The binder covers a mostly helical patch on an MmcQ/YjbR family DNA-binding protein from Alphaproteobacteria, where leucine and valine side chains lie among charged residues. The binder is a 123-residue nanobody. Every structure and binding outcome here comes from computational prediction, and none is measured.

Target sequence: MATLEDLRRLSLALPGAHEVAYKGDPWFNVGKKTFALFTDGRAIMKLDRGRQELLFEVRPQTFARCKVATVHWSWVELDHLDEAELGELVLEAWSQIVPKKVSRPFLGR

Starting nanobody: DVQLVESGGGLVQAGGSLRLSCAASGFTFSSKSMYWGRQAPGKGREWVSGISSSGSYTYYASSVKGRFTISRDNAKNTLYLQMNNLKPEDTALYYCATKRKGKPLADPGGAYWGQGTQVTVSS

Modelled complex:
């Protein structure tokens, strides 16, 4: 099962990613934009709407809608994931906030 | 009225392949996420795979990831499941589903279901 340390390591391995503390919680950013954070024992990640559309329905115990202002994020239960699955989600979240020029080599063709 | 009709099941040896189809009518197919579920004898239902309305994103249960491929043809209102490297534990009634408006998929009565197509994998 995946942990905050896995989330941190996988996030910080991506181009331009860095960690900031906000009210004692780790937030993972590129520049001023956040793609993942950990608060109240759960992760919050910026996942694609198409992925959210499926996961909220088939895995509701692991993935839940998280409304932050006008942006739809996902609550994610890390200990329900293995490291490989977490890595896929972290890559997707990071790809949402960087230019396509930067993200394309990491997403495959 | 929503109708979902599965086909393509059958008896196959372990290691073999089958391709399931689901013909959909009675709703705007291209606007709905679609799902494959299965139920083995004496067991509960489980989700096998799902695909977003546009086809851009897919989901697979860990037990089938890498072996099964979901796809859709929105022009033909048809959902597909390509099943490769079949195992005896894949033996089940397979059915397609779509969510009812306003209800979670997992709720009682939350989905429209087809009658299913039987897949039997011999060892």
């Amino acid at each position: 099962m995946a942990t905050l340390e896995d989330l941190r390591r996988l996030s910080l391995a991506l181009p331009g990613a860095h960690e900031v503390a906000y009210k004692g919680d780790p937030w993972f950013n590129v520049g001023k934009k956040t793609f993942a954070l950990f608060t109240d024992g759960r992760a919050i990640m910026k996942l694609d709407r198409g992925r959210q559309e499926l996961l909220f329905e088939v895995r509701p115990q692991t993935f839940a809608r998280c409304k932050v202002a006008t942006v739809h994020w996902s609550w994610v239960e890390l200990d329900h994931l293995d490291e490989a699955e977490l890595g896929e989600l972290v890559l997707e979240a990071w790809s949402q906030i960087v230019p396509k020029k930067v993200s394309r080599p990491f997403l495959g063709r | 009225d929503v109708q979902l009709v599965e086909s393509g099941g059958g008896l196959v040896q372990a290691g073999g392949s089958l391709r399931l189809s689901c013909a959909a009518s009675g709703f705007t197919f291209s606007s709905k996420s679609m799902y494959w579920g299965r139920q083995a004898p004496g067991k509960g239902r489980e989700w096998v795979s799902g695909i977003s309305s546009s086809g851009s994103y897919t989901y697979y249960a860990s037990s089938v990831k890498g072996r099964f491929t979901i796809s859709r043809d929105n022009a033909k209102n048809t959902l597909y499941l390509q099943m490769n490297n079949l195992k005896p534990e894949d033996t089940a009634l397979y059915y397609c589903a779509t969510k009812r408006k306003g209800k979670p998929l997992a709720d009682p009565g939350g989905a429209y279901w087809g009658q299913g197509t039987q897949v039997t994998v011999s060892s």

Residues are numbered sequentially along each chain, not by an antibody scheme. The target's helical surface includes G50, R51, E53, L54, L55, E57 and V58, flanked by loop residues D48 and R59. Binder Y35, W47 and Y59 cover the nonpolar part, while binder Y57 hydrogen-bonds to target D48 and binder S33 to target E53. From CDR3, K99 and L105 meet target E57. Each design is compared with the template, the best sequence so far.

## Design 1: S52->N

Applied to the starting binder, S52->N is predicted to be neutral for binding. This CDR2 serine only grazes target G50, E53 and L54, and asparagine makes similarly faint contact with G50 and L54. The template keeps serine.

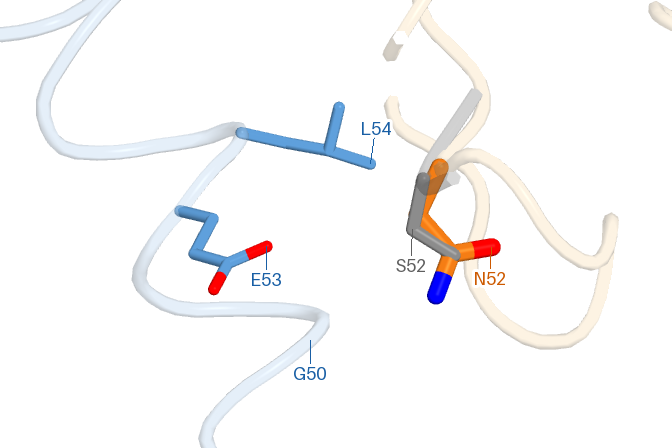
S52->N near target G50, E53 and L54, with the old side chain in gray, the new one in orange and target residues in blue. Throughout, dashed lines are the polar contacts of just the one model drawn; the discussion ignores those that don't recur across predictions.

## Design 2: Y57->S

As a result of Y57->S, predicted affinity increases. In CDR2, serine keeps the hydrogen bond to target D48 and still rests against G50 and R51. It adds a hydrogen bond to the R51 backbone, and the backbone of binder T58 also bonds to R51, although binder S33 loses its packing against target E53. A small side chain may let the loop settle more comfortably against the helix. This design becomes the template.

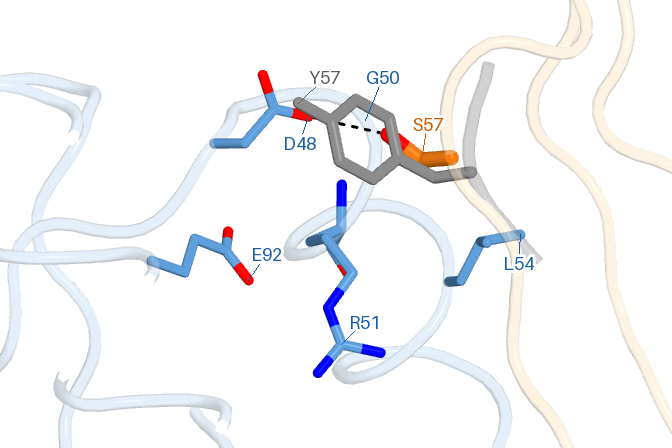
Y57->S with target D48, G50, R51, L54 and E92.

## Design 3: I51->V

The I51->V variant, built from the template, is predicted to bind neither more strongly nor more weakly. Both side chains leave this CDR2 position in marginal contact with target L54, so trimming one carbon probably changes little at the interface. Isoleucine stays.

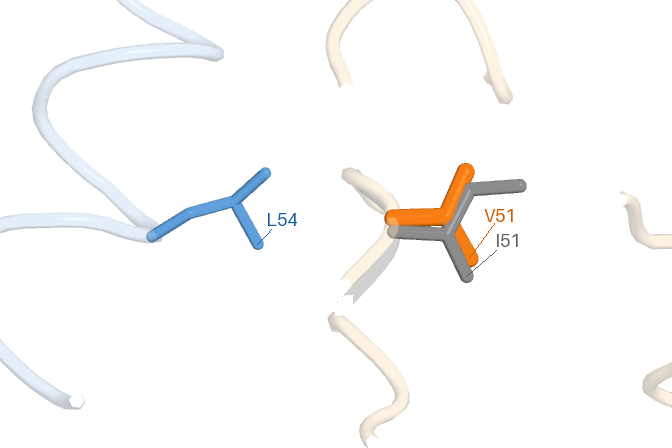
I51->V near target L54.

## Design 4: K99->E

Applied to the template, K99->E is predicted to be highly detrimental to binding. The CDR3 lysine lies against target E57, whereas the variant cannot be placed on the target with confidence. A plausible cause is repulsion between the new carboxylate and target E57 and E53. Lysine is retained.

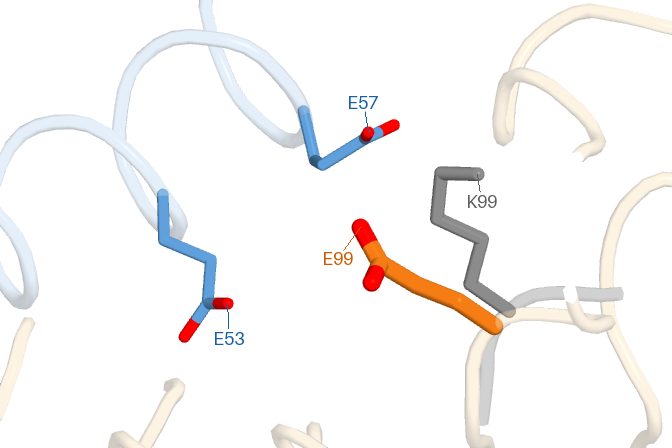
K99->E overlaid on the template's pose, with target E53 and E57.

## Design 5: L105->P

With L105->P, predicted affinity decreases. In CDR3, leucine packs against target E57 and hydrogen-bonds to it through the backbone. Proline loses both contacts and meets target F56 instead, while binder S33 regains packing with target E53. Proline has no backbone NH and restricts loop shape, either of which could matter here. The template is unchanged.

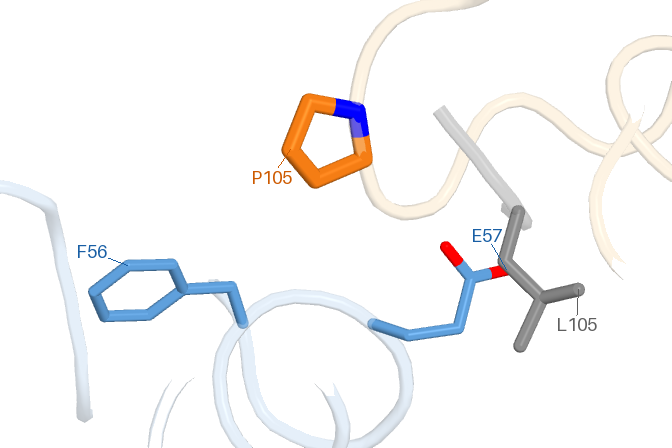
L105->P with target F56 and E57, the earlier binder overlaid on the new pose.

## Design 6: P104->R

The P104->R variant is modelled as a stronger binder than the template. Proline at this CDR3 position scarcely reaches target E57, while arginine forms a salt bridge with it. A long, positive side chain plausibly suits this acidic spot, and removing proline may also relax the loop. The mutation is carried forward with S57.

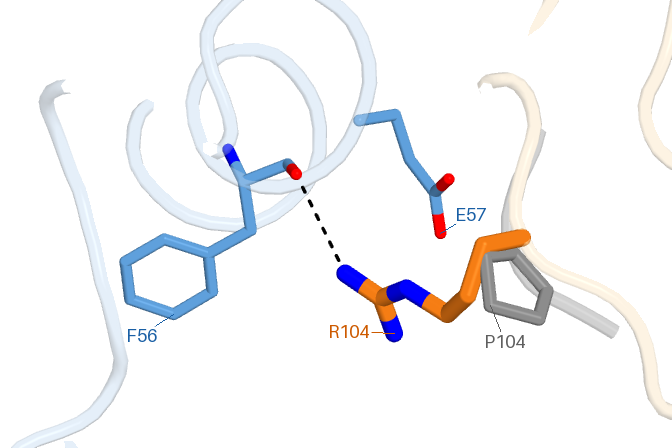
P104->R beside target F56 and E57.

## Design 7: S57->H

In this binder, S57->H is predicted to be detrimental to binding. Histidine keeps the hydrogen bond to target D48 and the contact with G50, and it also presses against D48 and R51, much as tyrosine does. The added contact brings no benefit, which suggests that a ring fits here less well than serine. Serine stays.

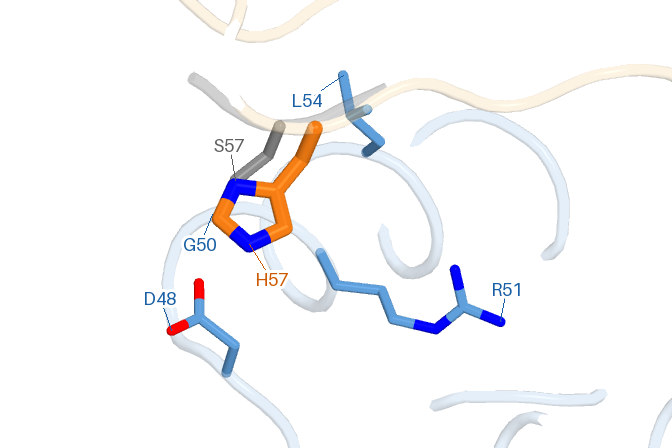
S57->H with target D48, G50, R51 and L54.

## Design 8: R104->K

After R104->K, predicted affinity holds. The salt bridge to target E57 gives way to a glancing contact, so that bridge alone is unlikely to explain design 6. Positive charge near the acidic surface, or simply the absence of proline, may be enough. The template keeps arginine.

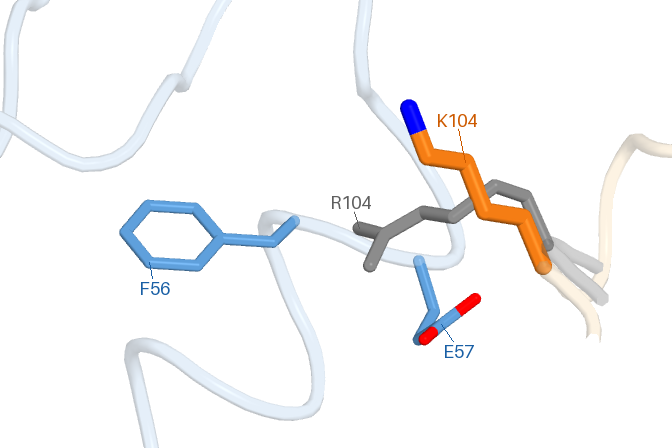
R104->K beside target F56 and E57.

## Design 9: Y59->F

Built from the template, the Y59->F variant is predicted to be the weaker binder. The CDR2 tyrosine spans target L54, L55, V58 and R59. Phenylalanine loses L55, and binder Y35 no longer packs against target E57. The hydroxyl has no modelled hydrogen bond to the target, but may extend the ring's reach or help position it. Tyrosine is retained.

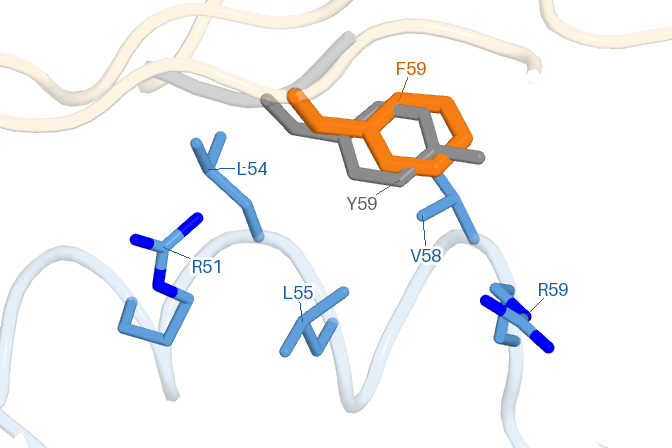
Y59->F with target R51, L54, L55, V58 and R59.

## Design 10: G50->V

Applied to the binder's CDR2, G50->V is predicted to be strongly detrimental. Glycine just brushes target L54, whereas valine packs against L54 and V58. Binder Y59 gains a hydrogen bond to target R59, but binder Y35 loses target L54 and binder R104 loses its salt bridge. The added bulk probably takes up room the helix needs, disturbing the surrounding contacts. Glycine stays.

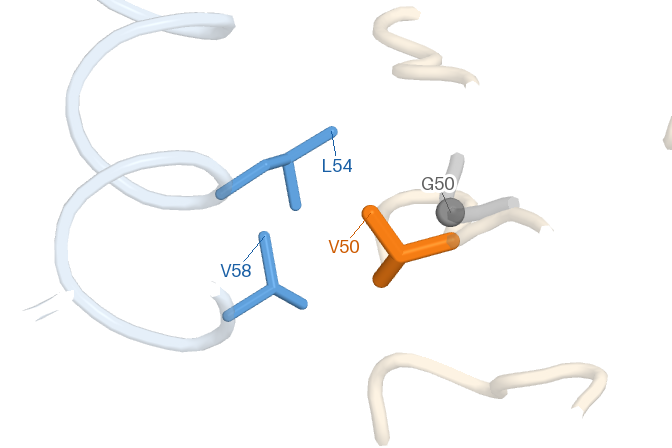
Binder G50->V facing target L54 and V58.

## Design 11: Y35->L

As a result of Y35->L, computed affinity decreases. The CDR1 tyrosine lies across target L54, E57 and V58, while leucine only skims V58. New contacts appear, binder S52 against target G50 and a backbone hydrogen bond from binder S53 to target E53, but they apparently cannot replace the broad ring. The mutation is dropped.

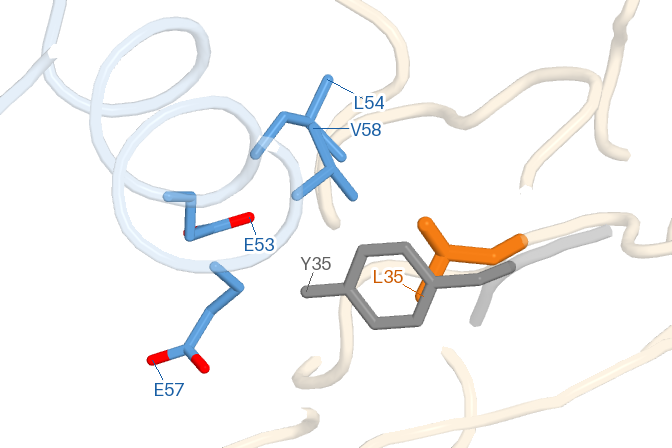
Y35->L with target E53, L54, E57 and V58.

## Design 12: L105->P

The L105->P variant, now built from the template containing R104, is predicted to be the weaker binder. Proline stays against target E57 but loses the backbone hydrogen bond. Binder A106 gains a backbone-to-backbone bond with E57 and contact with target V58, and binder R104 reaches target P60. However, E57 loses both the R104 salt bridge and its packing with binder Y35. Both proline designs lack the backbone bond at 105, making that loss a likely contributor. Leucine stays.

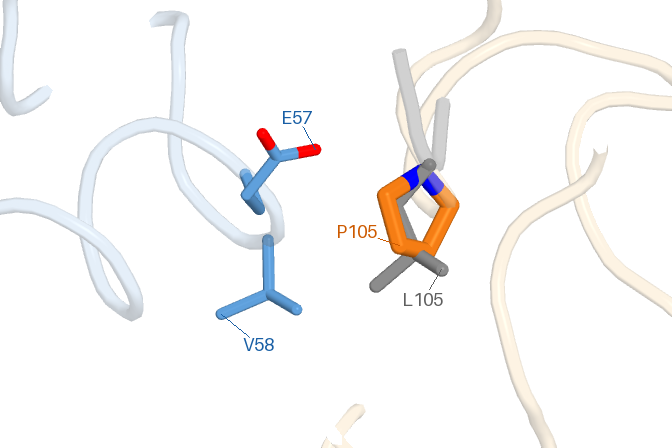
L105->P beside target E57 and V58.

## Design 13: S52->T

Applied to the template, S52->T is predicted to be beneficial for binding. Serine hardly contacts target L54, while threonine packs against both target G50 and L54. Its extra methyl group seems to fill a small gap that the differently shaped asparagine leaves open. T52 joins S57 and R104 in the template.

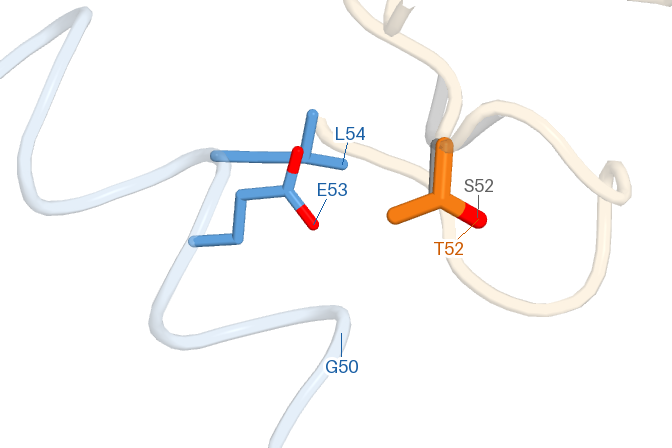
S52->T near target G50, E53 and L54.

## Design 14: S33->A

With S33->A, predicted affinity holds. This CDR1 position gives up its hydrogen bond to target E53, leaving only light contact with E53 and L54. The bond appears to add little, perhaps because water can satisfy the glutamate equally well. The template keeps serine.

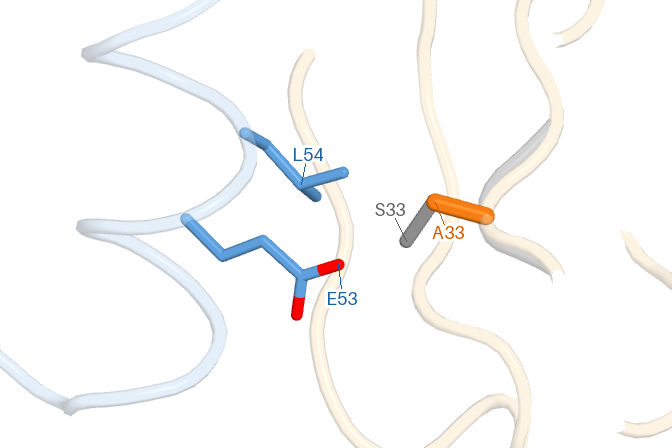
S33->A near target E53 and L54.

## Design 15: S57->Y

The S57->Y variant restores the starting residue and is modelled as a weaker binder than the template. Tyrosine retains the contacts with target D48, G50 and R51 and adds packing against D48. Hydrogen bonds also form from the binder T58 backbone to target R51 and from binder R104 to the target F56 backbone. These gains do not explain the outcome, though it agrees with designs 2 and 7 in favoring serine over a ring. Serine is retained.

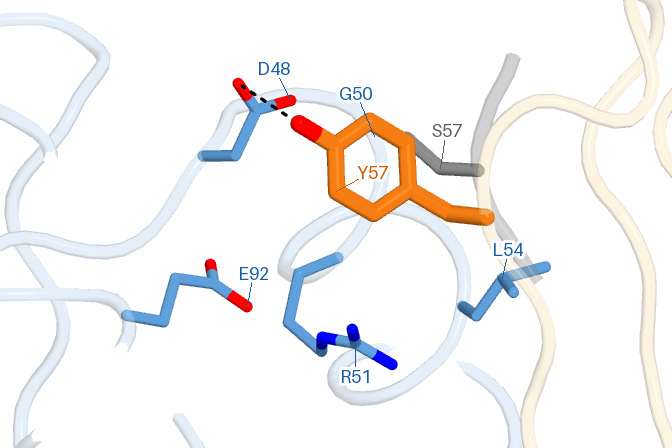
S57->Y with target D48, G50, R51, L54 and E92.

## Design 16: L105->V

In this binder, L105->V is predicted to be detrimental to binding. Valine preserves the backbone hydrogen bond and packing with target E57 and adds V58. Binder R104 gains packing against target E57 and P60, and binder A106 forms a backbone-to-backbone bond with E57. The contacts offer no clear reason for the decline, but keeping the backbone bond at 105 is evidently not enough. Leucine stays.

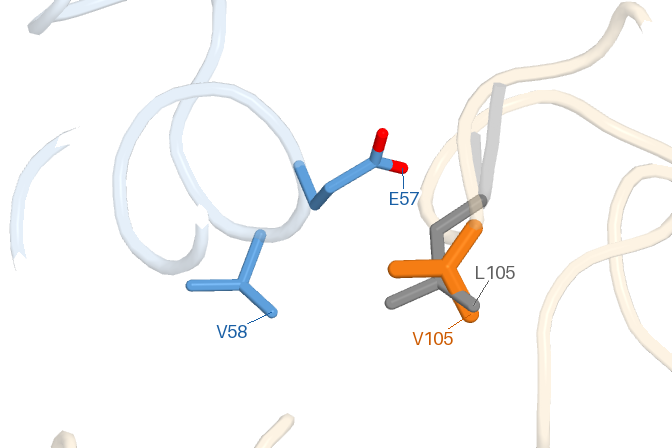
L105->V beside target E57 and V58.

## Design 17: G50->D

As a result of binder G50->D, predicted affinity decreases sharply. Glycine sits at the edge of target L54, and the variant yields no reliable bound arrangement. Aspartate would bring both bulk and charge toward target L54 and V58. Together with design 10, this suggests there is little room for a side chain. The template is unchanged.

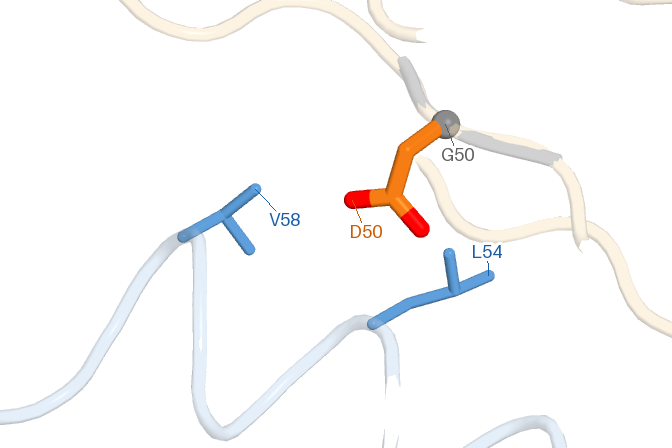
Binder G50->D overlaid on the template's pose, with target L54 and V58.

## The final design

The best design is design 13, which carries S52->T/Y57->S/P104->R. It is predicted to bind far better than the starting nanobody, and its interface is modelled with confidence.

Final sequence: DVQLVESGGGLVQAGGSLRLSCAASGFTFSSKSMYWGRQAPGKGREWVSGITSSGSSTYYASSVKGRFTISRDNAKNTLYLQMNNLKPEDTALYYCATKRKGKRLADPGGAYWGQGTQVTVSS

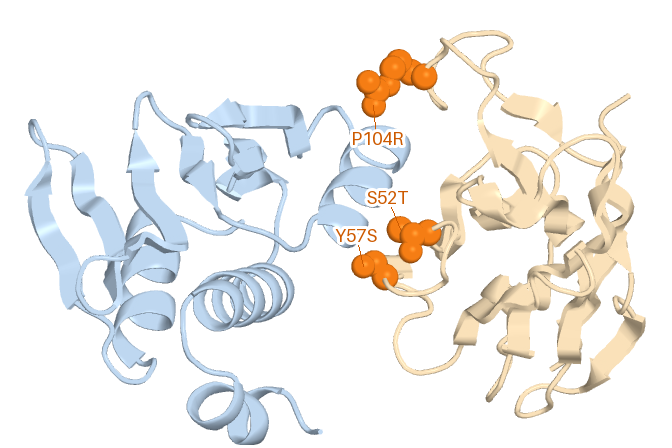
The final complex, with the target in pale blue, the binder in pale orange and the side chains of S52->T/Y57->S/P104->R as orange spheres.

## What this target wants

The predictions favor aromatic cover over target L54, L55 and V58, supplied by binder Y35, W47 and Y59. Tyrosine is preferred to leucine at 35 and to phenylalanine at 59. Nearby, CDR2 does best with small residues: glycine at 50, threonine at 52 to pack against the helix, and serine at 57 to hydrogen-bond with target D48.

Around target E57, the predictions favor binder K99, arginine or lysine at 104, and leucine at 105 with its backbone hydrogen bond. The R104 salt bridge is not among the final model's contacts, another sign that this exact pairing is optional. Binder K65 forms a salt bridge with target E88 in that model, but like its fellow framework residue W47 it is untested. The binder tolerates alanine at 33 and valine at 51.

The largest predicted losses come from valine or aspartate at binder position 50 and from reversing the charge at 99. The predictions also disfavor tyrosine or histidine at 57 and proline or valine at 105, even where these add contacts.